The target is a PTS sugar transporter from Actinomycetes.

Target sequence: MRYRDETDPQRAARLHAKTREKDMATKAEKIVAGLGGIENIDEIEGCITRLRTEVHDASKVDEAALKAAGAHGVVKMGTAIQVVIGTDADPIAADIEDMM

Starting antibody Fv, numbered sequentially along each chain: VH: QVQLVQSGAEVKKPGSSVKVSCKASGYTSTSYSSSWVRQAPGQGLEYLGIIFFRTGRTNYNEKFKGRVTITADKSTSTAYMELSSLRSEDTAVYYCARRISSRLTGGYPIWVWGQGTMVTVSS VL: DVVMTQSPLSLPVTLGQPASISCRSSQSLEVLEGYNDLYWFQQRPGQSPRRLIYEASNRYSGVPDRFSGSGSGTDFTLKISRVEAEDVGVYYCMQRLQRPRTFGQGTKLEIK

Predicted starting complex, target first:
Amino acid sequence: MRYRDETDPQRAARLHAKTREKDMATKAEKIVAGLGGIENIDEIEGCITRLRTEVHDASKVDEAALKAAGAHGVVKMGTAIQVVIGTDADPIAADIEDMM
Amino acid sequence: QVQLVQSGAEVKKPGSSVKVSCKASGYTSTSYSSSWVRQAPGQGLEYLGIIFFRTGRTNYNEKFKGRVTITADKSTSTAYMELSSLRSEDTAVYYCARRISSRLTGGYPIWVWGQGTMVTVSS
Amino acid sequence: DVVMTQSPLSLPVTLGQPASISCRSSQSLEVLEGYNDLYWFQQRPGQSPRRLIYEASNRYSGVPDRFSGSGSGTDFTLKISRVEAEDVGVYYCMQRLQRPRTFGQGTKLEIK
Repeated sequence: MRYRDETDPQRAARLHAKTREKDMATKAEKIVAGLGGIENIDEIEGCITRLRTEVHDASKVDEAALKAAGAHGVVKMGTAIQVVIGTDADPIAADIEDMM
Repeated sequence: QVQLVQSGAEVKKPGSSVKVSCKASGYTSTSYSSSWVRQAPGQGLEYLGIIFFRTGRTNYNEKFKGRVTITADKSTSTAYMELSSLRSEDTAVYYCARRISSRLTGGYPIWVWGQGTMVTVSS
Repeated sequence: DVVMTQSPLSLPVTLGQPASISCRSSQSLEVLEGYNDLYWFQQRPGQSPRRLIYEASNRYSGVPDRFSGSGSGTDFTLKISRVEAEDVGVYYCMQRLQRPRTFGQGTKLEIK
């Protein structure tokens, strides 16, 4: 079954786009979990290579989980949390905004 | 593009309360937050607090905690700021401001400010 | 609270000449890799504040290129390379790094 669909270039392109979209959504879900869940996020925005967030309870922020999700760094200043994630920041922020 | 329209000017007696509204128009999307800032005549800007529309959570400048209440009505895209136990020192222009969604800005932070509401507290 | 201190508080300038406004914070506003959570706003007479500079040095769309921001850590500067009549007003810095958000006292720019 697998190779029947791969002989159609337009279908293969749609599958690659859907896979990429799913992978970005999964990364967004992991970032949300590392920020303590969607209910812990009051505000989020993309800033080129970083996510700028405001959370309700900073003790729920799991830096190790954020790094496992692809963060290069995490800065906590009280409830202001910034997550450096590279060039995917703006699409990830948009995905998280859609969950909110 | 988003415009913020605030309620009209008010004259109040000391000890009373005032409730200022701030309605967003131009888009139907709910903003993430609505913040409030005031400016006494001839003075600088002073932050009062913020409400997050999705959760209903608020965060107040401790200076005003106990006297300020910020609420929101998602169905009308309207935020409200109520200040109680008014004093003459509360005479100021009160501004609402909202952060525009990253989807609308192309990724950089933008605030839109309302036109301001003059509140005068006098005997 | 993070204290924001502006200088000068009053800035008379001759048309066409440069202007410079200092903003100092009681704590570093640097986040990562030189990003600073410092904003500048302009308030023209009788108007609400409007956005000017974000993250210390970036102009918002529609802001003339005669405006520039610089600085990092605790020391920041807004410069106007050639002051025009429409630049009259009060300029505020603001930090958004720590709660509550706080503003400088404002710098009133006037034409001599």

Every structure and every effect on binding described here is predicted by computer rather than measured.

The first candidate is light L97M/Q98W, at neighboring CDR-L3 positions that both rest against target M77. In the prediction it draws level with the starting design, which remains the baseline. Light W98 still lies against target M77, while light M97 only grazes target M77 and R52, so this pair apparently offers no better fit.

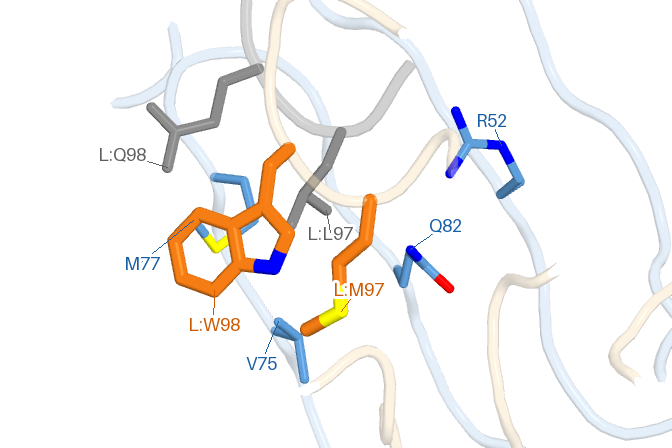
Light L97M/Q98W near target R52, V75, M77 and Q82, with old side chains gray, new ones orange and target residues blue. Only one of the repeated predictions is pictured each time, with dashes for its possible hydrogen bonds; some don't hold up in repeat predictions, and the text doesn't count them.

Next, heavy T55K is paired with light R96W. The threonine hydrogen-bonds to target D42, and the arginine forms a salt bridge with target E45 while lying against the like-charged target R52. The predicted result is a tie. The lysine bonds to the backbone of target E39 instead, and the tryptophan keeps the packing and backbone hydrogen bond with target R52. Relief of repulsion may offset the lost salt bridge.

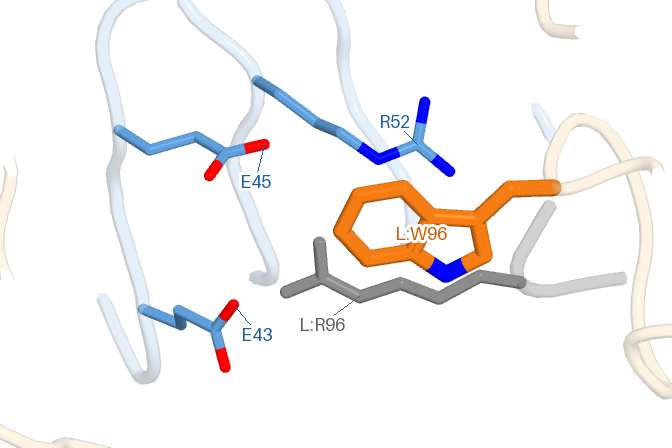
Light R96W beside target E43, E45 and R52.

Heavy F52Y/R57Y alters CDR-H2, where the phenylalanine covers target D42, E43 and E54. The arginine pairs with target D42 and hydrogen-bonds to target H56 and the E39 backbone. This candidate comes out behind in the prediction. Its placement is too uncertain to read contacts from, but losing a positive charge over an acidic patch is a plausible cause.

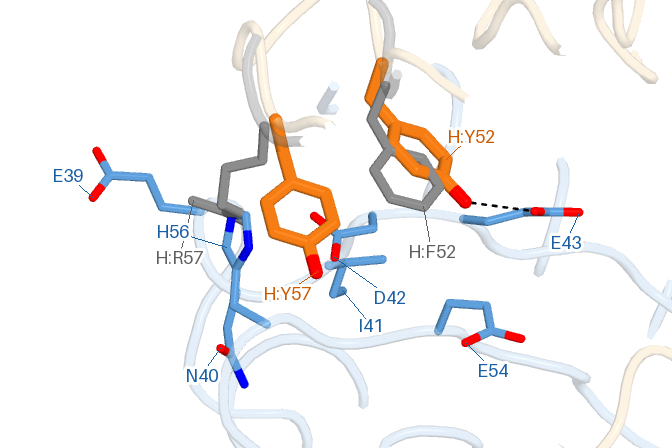
Heavy F52Y/R57Y with target E39, D42, E43, E54 and H56.

Heavy R57G/G107I removes the same arginine side chain from target D42 and enlarges a CDR-H3 glycine that skims target G46, C47 and D90. The prediction puts it behind the baseline, with no reliable binding geometry. The missing salt bridge, crowding by the branched isoleucine, or both could be responsible.

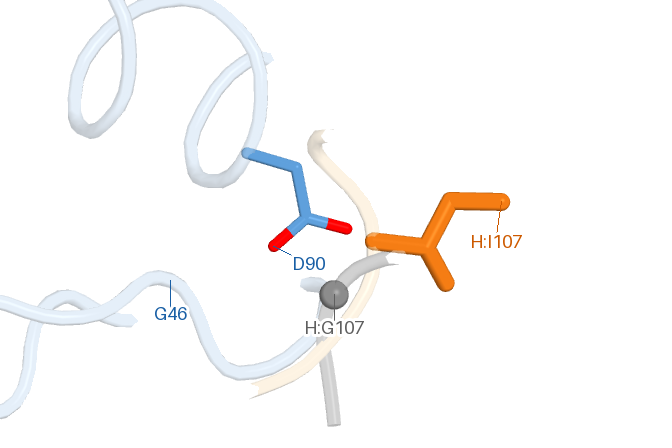
Heavy G107I near target G46 and D90.

Heavy F52H comes with light D37Y, replacing the ring over target D42, E43 and E54 and an aspartate paired with target R52. The pair falls behind in the prediction, and the antibody cannot be placed with confidence. Tyrosine cannot supply the aspartate's charge, and histidine is smaller and more polar than phenylalanine, so either substitution may be costly.

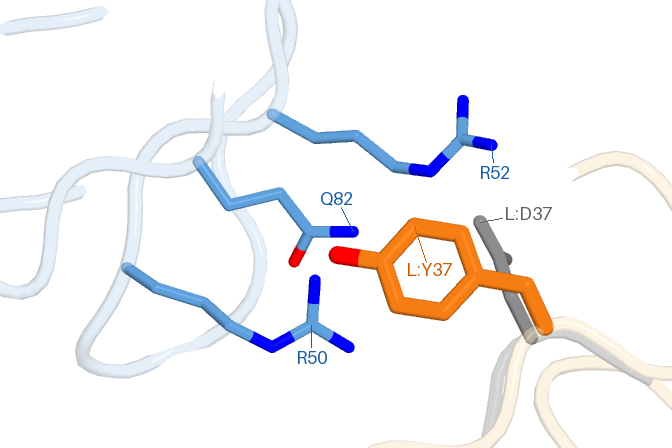
Light D37Y, laid onto the earlier design's pose, with target R50, R52 and Q82.

Heavy R99K and light R96K both preserve charge. The heavy arginine bridges to target E43 and E45 and bonds to the target I44 backbone, while the light arginine engages target E45 and R52. This candidate ends up behind in the prediction. Heavy K99 reproduces the old contacts. Light K96 holds target E45 but loses the packing and backbone bond with target R52 while staying near its charge. That uncompensated repulsion may explain the setback.

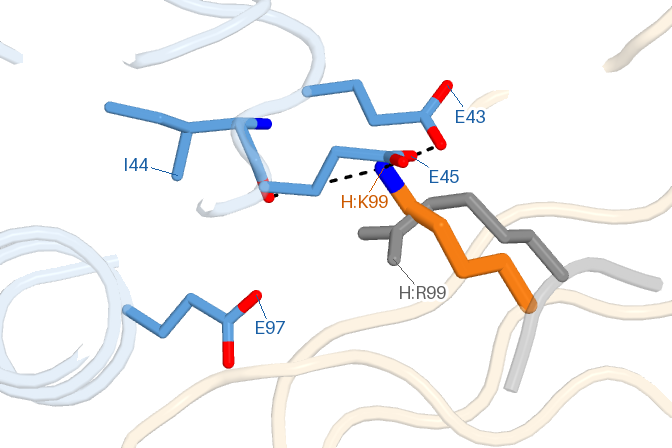
Heavy R99K among target E43, I44, E45 and E97.

Heavy F52S/R57T puts small hydroxyl-bearing residues in place of the ring and the arginine that meet at target D42. It comes out behind in the prediction. No dependable pose emerges, though such short side chains probably replace neither the ring's surface nor the arginine's reach and charge.

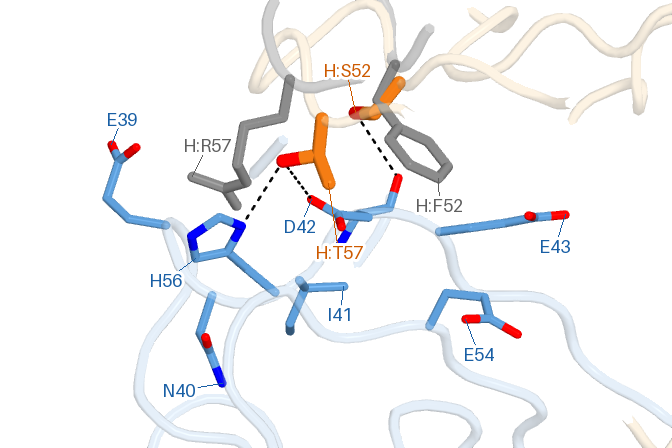
Heavy F52S/R57T facing target E39, D42, E43, E54 and H56.

Heavy R57G appears again, now with light E33R, so the salt bridge to target D42 goes and a glutamate brushing target V84 reverses charge. In the prediction this candidate lands behind, and its pose is unresolved. Loss of heavy R57 is a recurring suspect, although another substitution accompanies it each time.

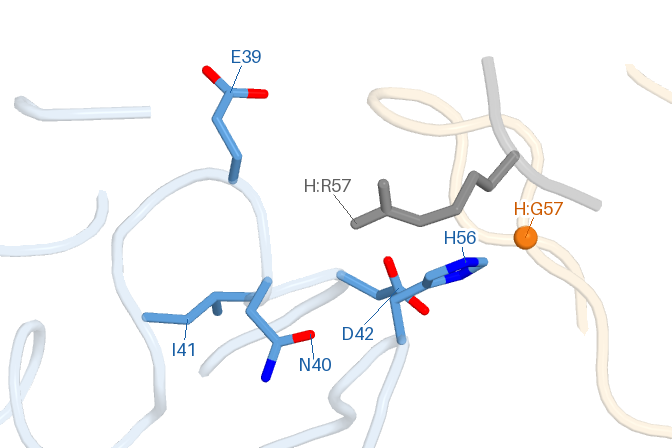
Heavy R57G beside target E39, N40, I41, D42 and H56.

Heavy R57K/P109S exchanges the arginine at target D42 for lysine and replaces a proline in faint contact with target E45. The prediction is essentially unchanged, and the starting design stays the baseline. The lysine pairs with target D42 and E54 and hydrogen-bonds to target T79 and the V55 backbone, while the serine bonds to target E45. This suggests that heavy position 57 needs a long, positive side chain, which either arginine or lysine can provide.

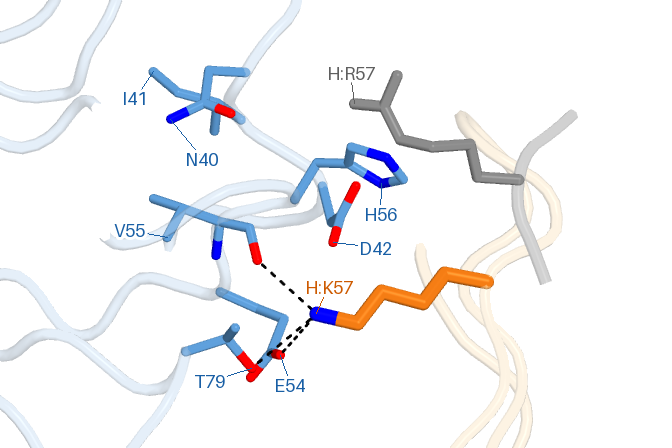
Heavy R57K with target D42, E54, V55, H56 and T79.

Heavy P109S is then combined with light L97F, changing the proline at the edge of target E45 and the leucine against target M77. The candidate is neither ahead nor behind in the prediction. The serine rests against target E45 and the phenylalanine against target M77, which seems to accept several hydrophobic partners without rewarding extra bulk.

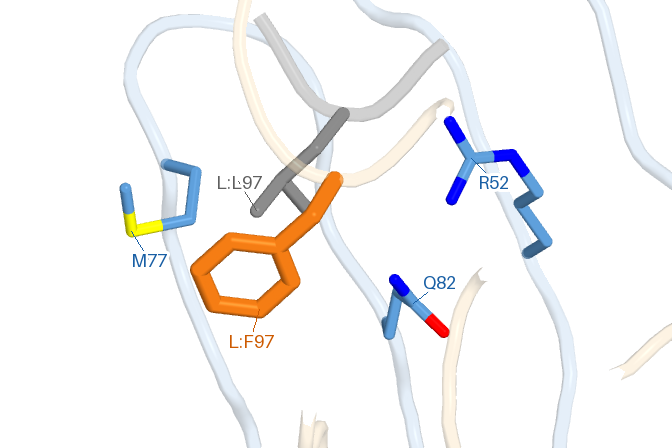
Light L97F near target R52, M77 and Q82.

Heavy T55S/Y108R trims the threonine bonded to target D42 and replaces a tyrosine that has no lasting target contact. It comes out ahead in the prediction and becomes the baseline. The serine holds target D42 through both side-chain and backbone hydrogen bonding, and nearby heavy R57 gains a salt bridge to target E54. Heavy R108 only grazes target G46. Removing a methyl group may let CDR-H2 settle better, and added positive charge may suit this acidic surface, but the effects cannot be separated.

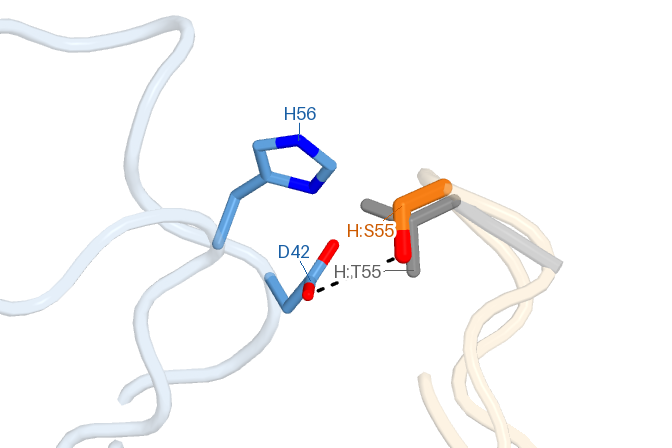
Heavy T55S with target D42 and H56, the old binder laid onto the new pose.

Heavy R103Y and light R99L each remove an arginine. In the new baseline, the heavy one contacts target E97 and pairs with target D98, while the light one pairs with target E54 and bonds to target T79. The prediction shows a draw, so neither is kept. The tyrosine finds no stable partner and the leucine scarcely reaches the target. The pose shifts, however, and fresh packing by heavy Y32, F52 and S55 may compensate.

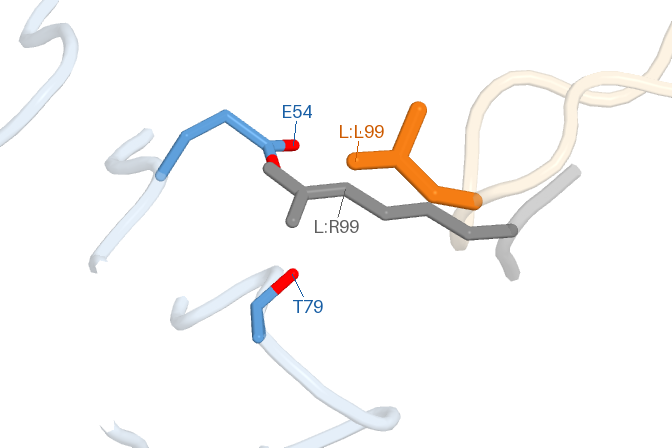
Light R99L with target E54 and T79, the old binder laid onto the new pose.

Heavy R99H is tried with light Y35D. The arginine forms salt bridges with target E43, E45 and E97, and the tyrosine bonds to target T49 and leans on target R50. The prediction places this candidate ahead, and both substitutions enter the baseline. The aspartate keeps the bond to target T49 and adds a salt bridge to target R50. The histidine hydrogen-bonds to target E43, which light R96 now also pairs with. Better charge matching at target R50 may contribute, and the heavy arginine's salt bridges appear dispensable in this combination.

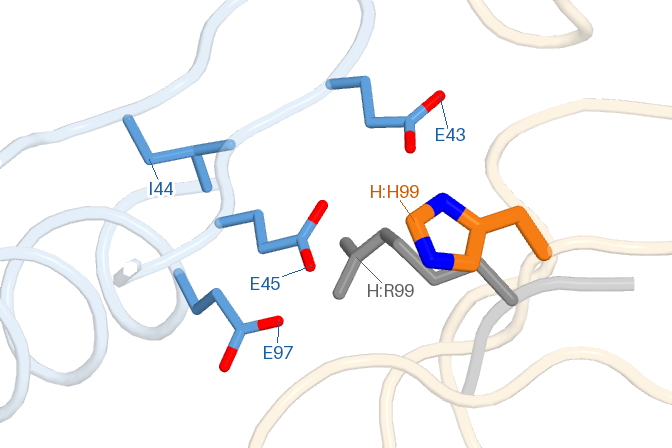
Heavy R99H among target E43, I44, E45 and E97.

Heavy R57N is joined by light R96W. Here the heavy arginine ties together target D42, E54, V55 and T79, and the light arginine engages target E43, E45 and R52. This candidate comes out far behind in the prediction. Both new residues make only glancing contact. The asparagine fits the pattern of uncharged residues faring poorly at heavy 57. Light R96W, tolerated earlier, may also cost more now that heavy R99 is no longer there to pair with target E43 and E45.

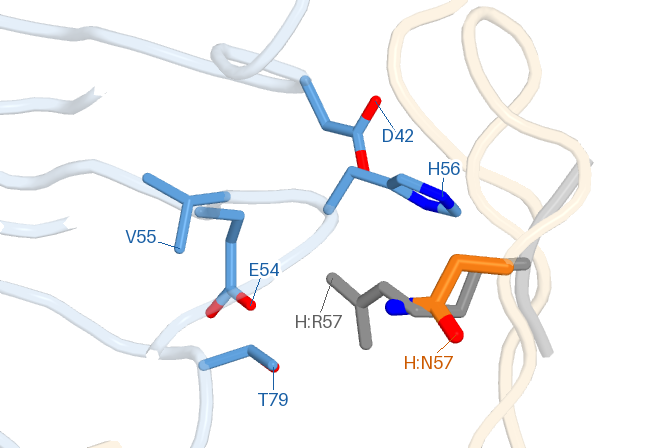
Heavy R57N facing target D42, E54, V55, H56 and T79.

Heavy H99L and light R99Y replace the histidine bonded to target E43 and the arginine that reaches target E54 and T79. Together they move ahead in the prediction and are carried forward. The leucine lies against target E45, and the tyrosine both covers and hydrogen-bonds to target E54. Light Y54 and E55 also gain contact with target I48. Closer packing may outweigh the lost salt bridge, since even glutamate has a nonpolar stem to rest on, though neither substitution can be credited alone.

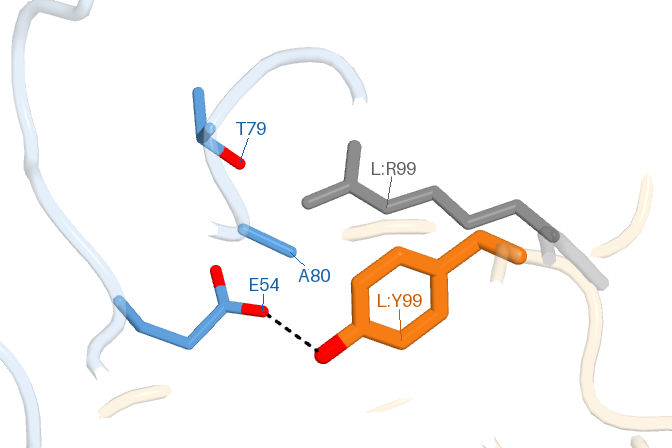
Light R99Y near target E54, T79 and A80.

Heavy R54Y/S102K changes an arginine that bonds to the backbone of target I38 and I41 and lies against target D42 and M100, along with a serine just touching target E97. The candidate drops behind in the prediction. The tyrosine retains only the contact with target M100, and the lysine has no consistent partner. The likely cost is the lost backbone bonding, for which arginine's flexible chain and many donors are well suited.

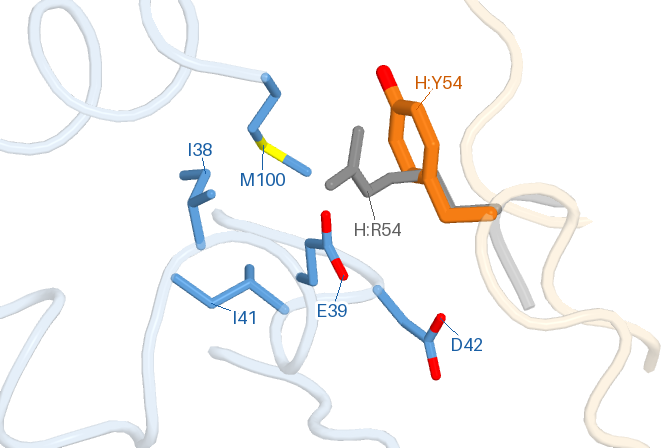
Heavy R54Y with target I38, E39, I41, D42 and M100.

The best design overall carries heavy T55S/R99L/Y108R and light Y35D/R99Y. It comes out far ahead of the start in the prediction, with a confidently modelled interface.

Final sequence: VH: QVQLVQSGAEVKKPGSSVKVSCKASGYTSTSYSSSWVRQAPGQGLEYLGIIFFRSGRTNYNEKFKGRVTITADKSTSTAYMELSSLRSEDTAVYYCARLISSRLTGGRPIWVWGQGTMVTVSS VL: DVVMTQSPLSLPVTLGQPASISCRSSQSLEVLEGDNDLYWFQQRPGQSPRRLIYEASNRYSGVPDRFSGSGSGTDFTLKISRVEAEDVGVYYCMQRLQYPRTFGQGTKLEIK

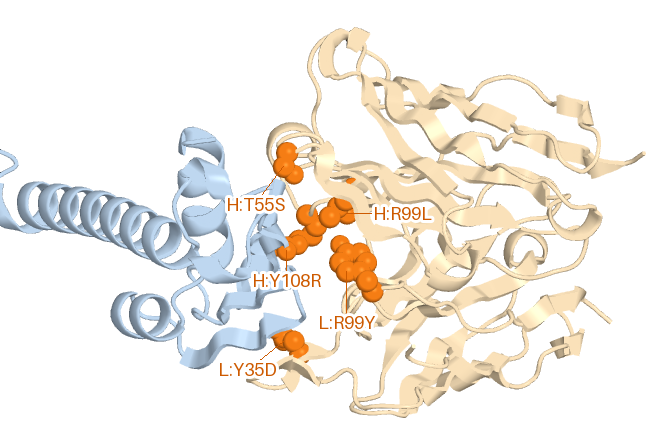
The whole final complex, with the target pale blue, the binder pale orange and side chains that differ from the start as orange spheres.

The predictions favor a binder that matches both charged regions of this target. On the acidic side, that means a long, positive residue at heavy 57 for target D42 and E54, supported by phenylalanine at heavy 52, a backbone-binding arginine at heavy 54 and a small hydroxyl residue at heavy 55. In the final model, heavy R108 also pairs with target D90, and light R96 with target E45. On the basic side, target R50 and R52 are met by the acidic cluster of light D35, D37 and E55.

Not every target acid needs a countercharge, as the favored design sets leucine at heavy 99 against target E45 and tyrosine at light 99 against target E54. Larger side chains near target M77 bring no predicted gain. Because the substitutions come in pairs, individual preferences remain inferences, but the predictions argue against uncharged residues at heavy 57, tyrosine at heavy 54 or light 37, and giving up light R96 once heavy 99 has lost its charge.